# Nanobody edits against a DUF1292 protein

A phenylalanine at the end of a helix marked this site on the target, a DUF1292 domain-containing protein from Paenibacillaceae. Beside it lay strands carrying a mix of hydrophobic and acidic side chains. All structures and binding outcomes here were predicted in silico from a model's assessment of the interface, not measured.

Target sequence: MTFQYPQSAPKPASVLHEHFGREIELLTDDGVEQSYHIKQEFVWGDITYVALQSEAMKAEDEVEFMRVISEQDEIELESIVDEDEWEAVSEAYDDLQFVNDERP

Starting nanobody: QVQLVESGGALVQPGGSLRLSCAASGRTDKVWQVRWYRQAPGKEREWVAYILLLTGETLYEDSVKGRFTISRDDARNTVYLQMNSLKPEDTAVYYCAAAQSSYPRIRTYWGQGTQVTVSS

Predicted complex (target, then binder):
Amino acid sequence: MTFQYPQSAPKPASVLHEHFGREIELLTDDGVEQSYHIKQEFVWGDITYVALQSEAMKAEDEVEFMRVISEQDEIELESIVDEDEWEAVSEAYDDLQFVNDERP
Amino acid sequence: QVQLVESGGALVQPGGSLRLSCAASGRTDKVWQVRWYRQAPGKEREWVAYILLLTGETLYEDSVKGRFTISRDDARNTVYLQMNSLKPEDTAVYYCAAAQSSYPRIRTYWGQGTQVTVSS
């Protein structure tokens, strides 16, 4: 088993926000620019995660989850390829949205 | 690689104005954001303002909002920081930084800084 659920709760973070503000732009090698809104950052266990949303994803109420690796002057976003990890991160994200979004 | 050179730092009286320049050279394609930071003696470097180069959107740290304005000249690959109503607490070395993306990495390049001194 490659993914193990952390015992601690996910906690909000601001790594990308402190570096770049509310949005980031990624430019692919073929020159396509894509802007993403930073929906939520959180630390869970020893890993920092981010939920990103483009305008196209917003129309479908979808987000993309990535790991954030931050070293000195460089930030690397890493895809979550393990399906168990992705589902766990998605649930952690949903839990953080419930706490942040007060019910009427 | 991206090279950044700041200029325009000077000694100025309280209430005065300065315009800082951040000139970029090298591989400036895929640079999407320029930020200004400052570092006062004995303090940690702090963020001041940024500009998104695609849209022109700007954001400012609360203590400089209304006094500082960031702008750009794409023909010269230069970003400016107009600083008005300067206060002694604005005294610092000012650095510009550029964010360059090549998926999946975002790399930040720094200039060497320019000294701003606000003193009566």

Numbering is sequential along each chain, with no antibody scheme, and every edit is to the binder. At the start, binder W32, Q33, R35, A99 and I106 surrounded the phenylalanine, target F20, while CDR3 made backbone hydrogen bonds with the neighbouring strands.

## 1. T108A

With T108A in CDR3, the design was less likely to bind than the start, by the model. Binder T108 had rested against target D73 and shared a backbone hydrogen bond with it, but the alanine variant could not be placed reliably. Alanine retains the backbone groups, so the lost side-chain contact may have mattered.

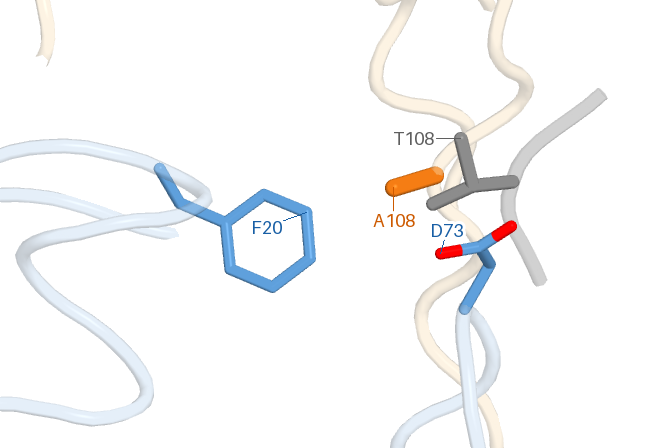
T108A near target F20 and D73, with the old side chain gray, the new one orange and the target's residues blue. Here and below, any dashes link polar atoms that lie close in one sampled model; a bond that most other predictions lack is treated as absent in the text.

## 2. K30R, L54Y, S102P, I106R

The edits K30R, L54Y, S102P and I106R, spread over the three CDRs, made predicted binding less likely than for the start. Binder K30 had touched target L27 and paired with target D29, to which binder S102 was hydrogen bonded. Binder L54 had lain against target E25, and binder I106 against target F20, I24 and L26. No dependable pose emerged. A charge in that hydrophobic patch was a plausible cost, though no edit was isolated.

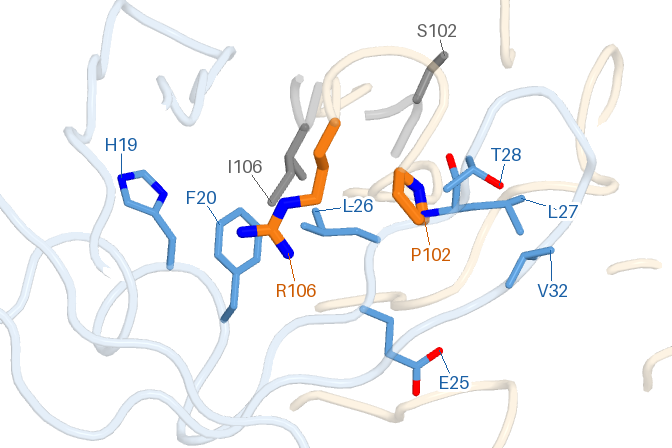
I106R and S102P laid onto the earlier design's pose, near target H19, F20, E25, L26 and L27.

## 3. W32M

The model judged W32M, in CDR1, less likely to bind, so the start remained the best design so far. The tryptophan had covered target F20, I24 and E25 and hydrogen bonded to the E25 backbone. Methionine has neither a broad ring nor a side-chain donor, which may explain why the variant's placement was uncertain.

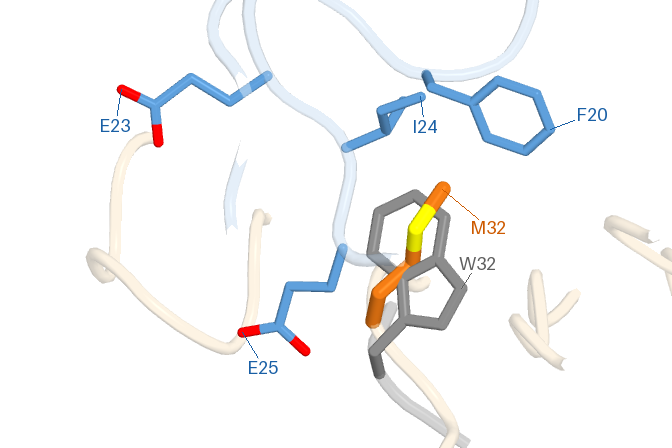
W32M beside target F20, E23, I24 and E25.

## 4. Y103G

Y103G in CDR3 gave a design more likely to bind, by the model, and was carried forward. The tyrosine had leaned on target L26 and M66. Glycine gave up those contacts but kept the backbone hydrogen bond with target L27. The contacts alone did not explain the gain, though a more flexible loop may have helped.

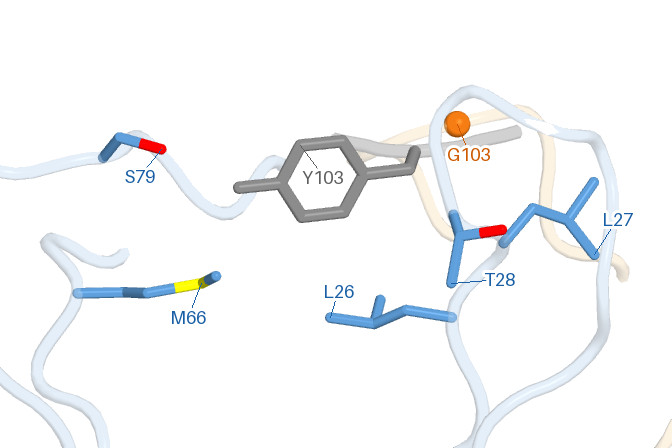
Y103G with target L26, L27, T28, M66 and S79.

## 5. P104Y

Adding P104Y next door made modelled binding more likely, and this became the best design so far. Proline had offered only a backbone hydrogen bond with target L77. Tyrosine kept it and settled against target L26, M66 and L77. Its ring apparently reclaimed the hydrophobic surface vacated by binder Y103, from a position that also reached the L77 side of the patch.

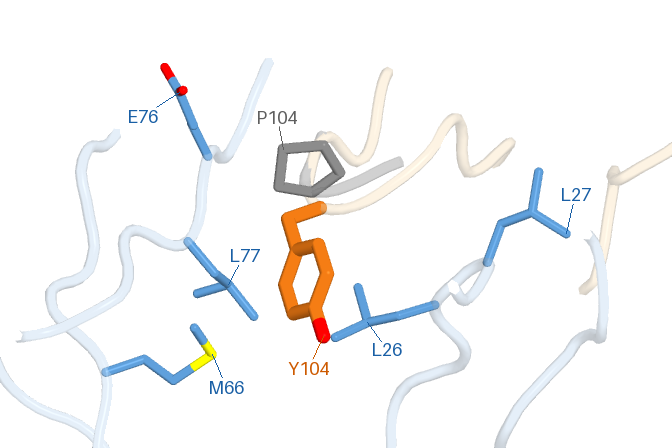
P104Y with target L26, L27, M66, E76 and L77.

## 6. W32V, L52Y, R105N, T108Y

The combination of W32V, L52Y, R105N and T108Y was predicted to be far less likely to bind than design 5. The pose changed. Binder position 32 left target F20, I24 and E25, binder position 52 left target E23, and both met target L27 instead. Binder N105 traded arginine's salt bridges with target E74 and E76 for a hydrogen bond to E76. Binder position 108 moved from target D73 to F20, I24, L26 and L77. The tyrosine may have claimed surface freed by the smaller valine, but the effects could not be separated.

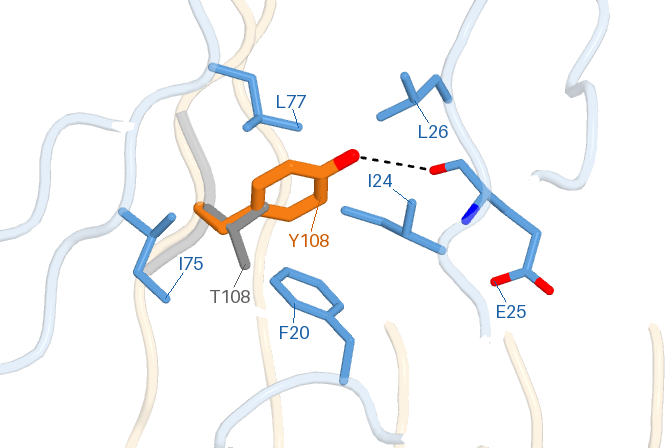
T108Y with the old binder laid onto the new pose, near target F20, I24, E25, L26, I75 and L77.

## 7. G103R

G103R left the design about as likely to bind as design 5, by the model, and glycine stayed. The arginine formed a salt bridge with target D29, but the backbone bond with target L27 disappeared and binder Y104 came away from target L26 and L77. The gain and losses seemed to cancel.

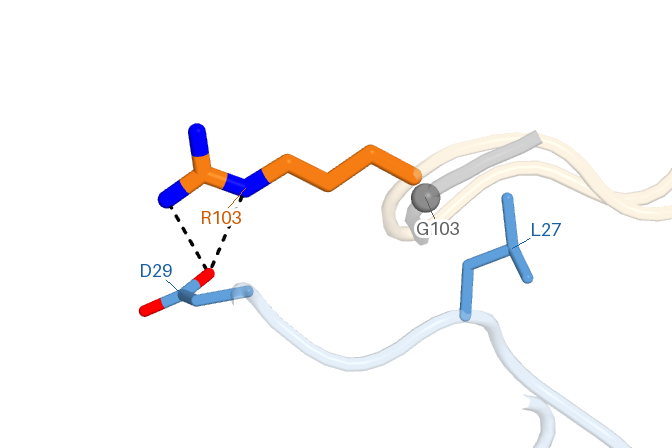
G103R near target L27 and D29.

## 8. K30G, W32Y, L52I, S101A

Predicted binding became far less likely than for design 5 with K30G, W32Y, L52I and S101A. Beforehand, binder K30 had touched target L27 and E33, binder W32 had covered target F20, I24 and E25, and binder L52 had met target E23. Binder S101 had hydrogen bonded to the target E25 backbone. The variant had no trustworthy pose, so the smaller ring and the missing serine hydroxyl remained only suspects.

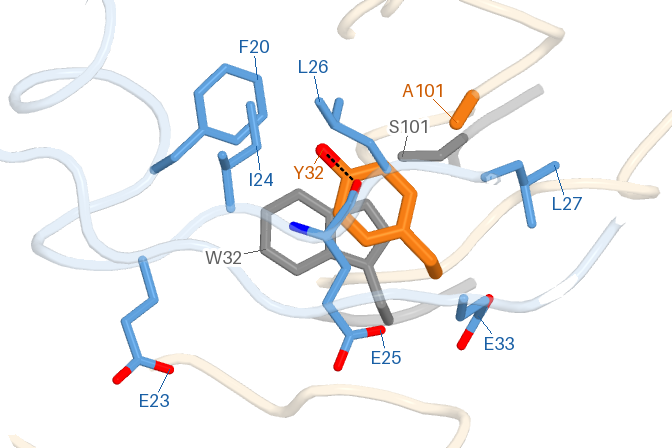
W32Y and S101A with target F20, I24, E25, L26 and L27.

## 9. W32F

On its own, W32F was far less likely to bind than design 5, according to the model. Phenylalanine still reached target I24 and E25 but lost target F20. Aromatic character alone appeared insufficient, perhaps because the larger indole was better able to span helix and strand.

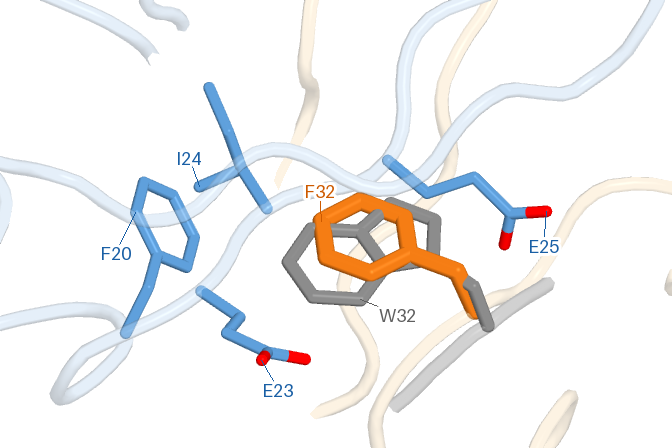
W32F beside target F20, E23, I24 and E25.

## 10. L54R

The model rated L54R, in CDR2, more likely to bind than design 5, making it the best design so far. Leucine had only grazed target E25, whereas arginine formed a salt bridge with it. A long, positive side chain probably suited this acidic stretch of strand better.

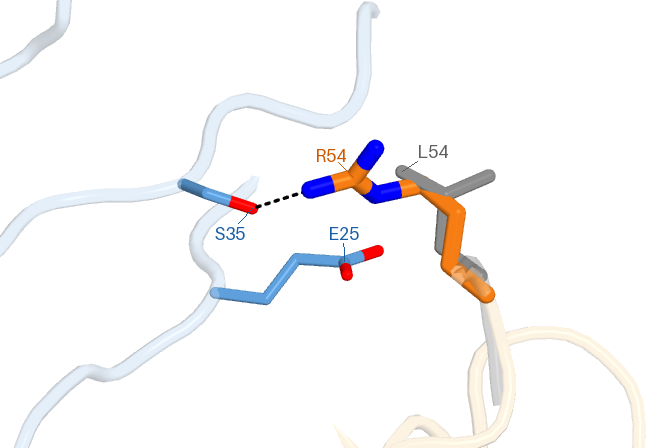
L54R near target E25 and S35.

## 11. K30W

After K30W in CDR1, predicted binding was about as likely as for design 10, and the edit was not kept. Lysine had touched target L27 and formed a salt bridge with target E33. Tryptophan lay against both, so added packing may have offset the lost charge pair.

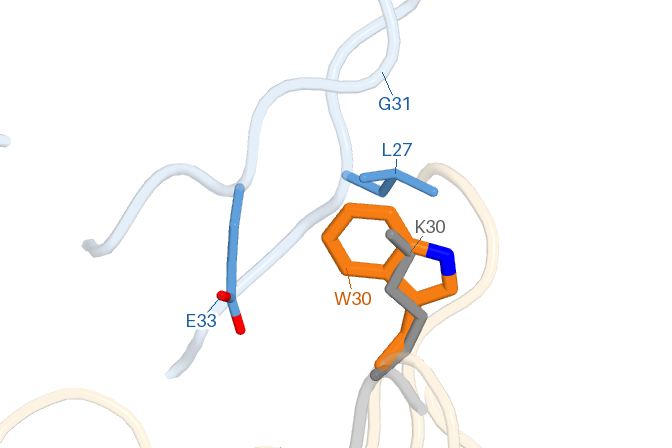
K30W with target L27, G31 and E33.

## 12. K30G, W32F, R54S, S102R

Together, K30G, W32F, R54S and S102R made the design far less likely to bind than design 10, by the model. Binder G30 lost target L27 and the salt bridge with target E33. Binder S54 held target E25 by a hydrogen bond in place of a salt bridge. Binder S102 had brushed target L27, and its replacement found no lasting partner. Binder F32 kept target F20, I24 and E25 this time, although design 9 suggested that it contributed to the loss.

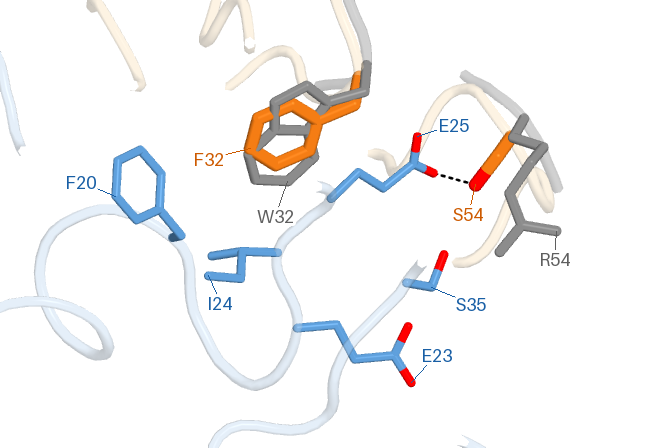
W32F and R54S with target F20, E23, I24, E25 and S35.

## 13. S101D

S101D in CDR3 came out far less likely to bind than design 10 in the prediction. Serine's hydrogen bond to the target E25 backbone gave way to one with the target L27 backbone, and the aspartate pressed against target L26 and L27. Binder K30 also lost its contact with target L27. A carboxylate cannot donate a hydrogen bond as a hydroxyl does, and was probably unwelcome beside leucines on an acidic target.

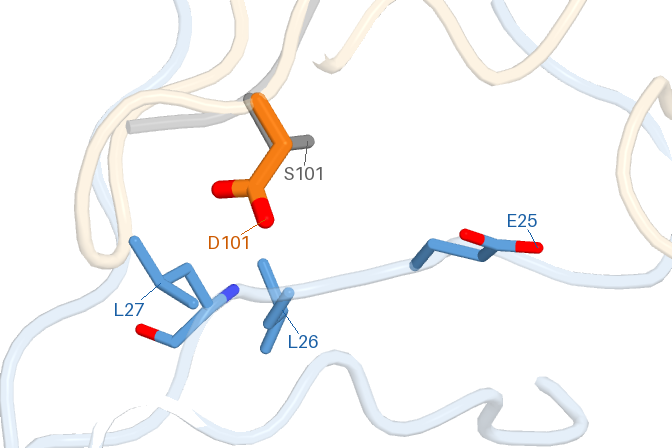
S101D beside target E25, L26 and L27.

## 14. D29F, K30G, R105N, T108R

The design carrying D29F, K30G, R105N and T108R was more likely to bind than design 10, by the model, and all four edits were kept. In CDR1, binder D29 had lacked a steady partner. Its replacement, F29, took over the contact with target L27 that glycine at binder position 30 gave up.

In CDR3, binder N105 exchanged salt bridges with target E74 and E76 for hydrogen bonds to target E74 and the target I75 backbone. Binder R108 kept the backbone bond with target D73, added a salt bridge to it and lay against target H19. These new contacts plausibly outweighed the lost charge pairs, but no single edit could be credited.

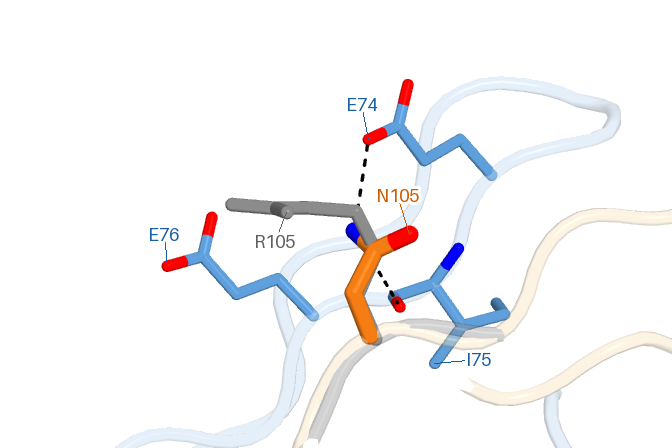
R105N with target E74, I75 and E76.

## 15. I106P

Modelled binding was far less likely with I106P, in CDR3, than for design 14. Isoleucine had nestled against target F20, I24 and L26 while sharing a backbone hydrogen bond with target I75. Proline touched target F20, L26 and I75 but lost I24 and that bond, and binder N105 let go of target E74. Proline has no backbone NH, which likely disrupted pairing with the strand.

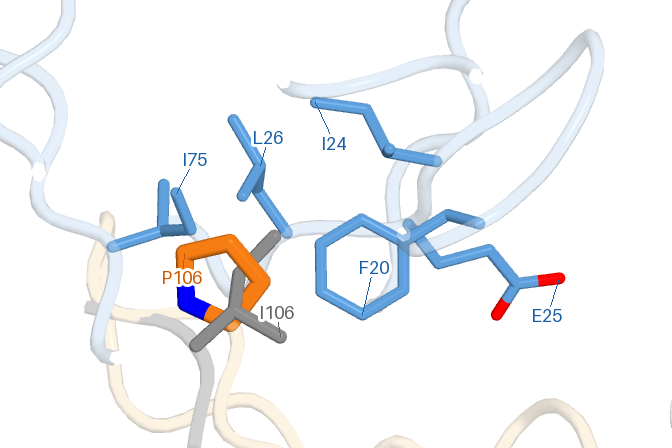
I106P with target F20, I24, E25, L26 and I75.

## 16. W32F

Made on design 14, W32F was less likely to bind, by the model, and tryptophan stayed. Phenylalanine kept target I24 and E25 but lost target F20 and the hydrogen bond to the E25 backbone. The penalty was smaller than in design 9, possibly because binder R108 now touched target F20 and binder S101 gained a bond to the target L27 backbone.

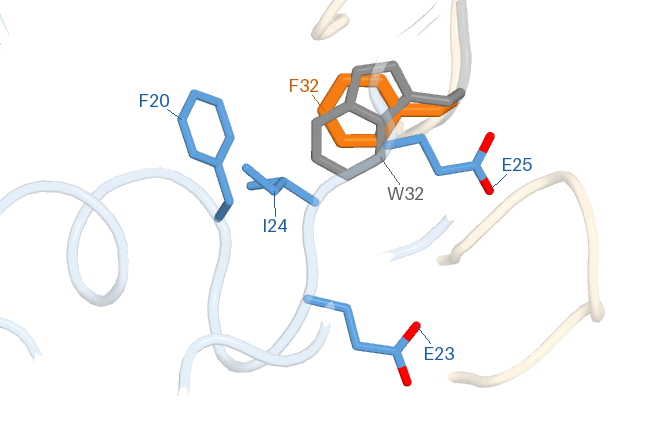
W32F near target F20, E23, I24 and E25.

## The resulting design

Design 14 was the best overall and was predicted to be far more likely to bind than the start. It carried D29F, K30G, L54R, Y103G, P104Y, R105N and T108R, and its interface was modelled with confidence.

Final sequence: QVQLVESGGALVQPGGSLRLSCAASGRTFGVWQVRWYRQAPGKEREWVAYILLRTGETLYEDSVKGRFTISRDDARNTVYLQMNSLKPEDTAVYYCAAAQSSGYNIRRYWGQGTQVTVSS

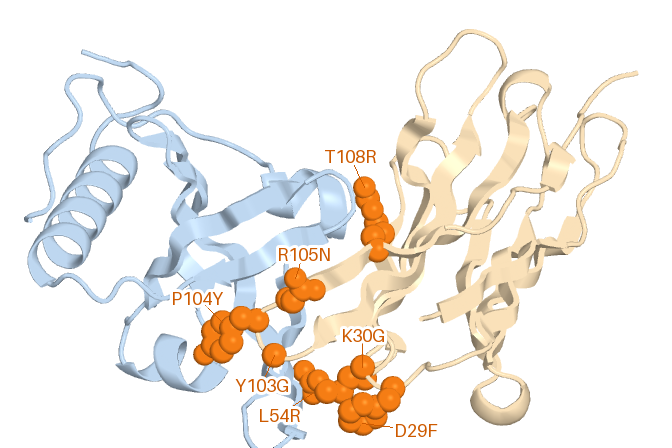
The whole final complex, with the target pale blue, the binder pale orange and side chains that differ from the start as orange spheres.

## What this target wants

The predictions favored hydrophobic cover over target F20, I24 and L26, supplied by binder W32 and I106, with tyrosine at binder position 104 extending it to target M66 and L77. They also favored a CDR3 that hydrogen bonded to the target's backbone, through a small hydroxyl side chain at 101 and the main chain at 103, 104, 106 and 108. Position 103 needed no side chain.

Around this core, the preferred design placed arginines near acidic residues. Binder R108 paired with target D73, and binder R54 paired with target E25 when introduced, though it bonded to target S35 in the final complex. Binder F29, N105 and R108 were supported only as part of a group, and binder position 30 tolerated varied side chains.

The predictions argued against replacing binder W32 with a smaller residue, even an aromatic one, and against aspartate at 101, proline at 106 or alanine at 108. A new salt bridge brought no predicted gain at binder position 103, where it came at the expense of backbone pairing and hydrophobic contact.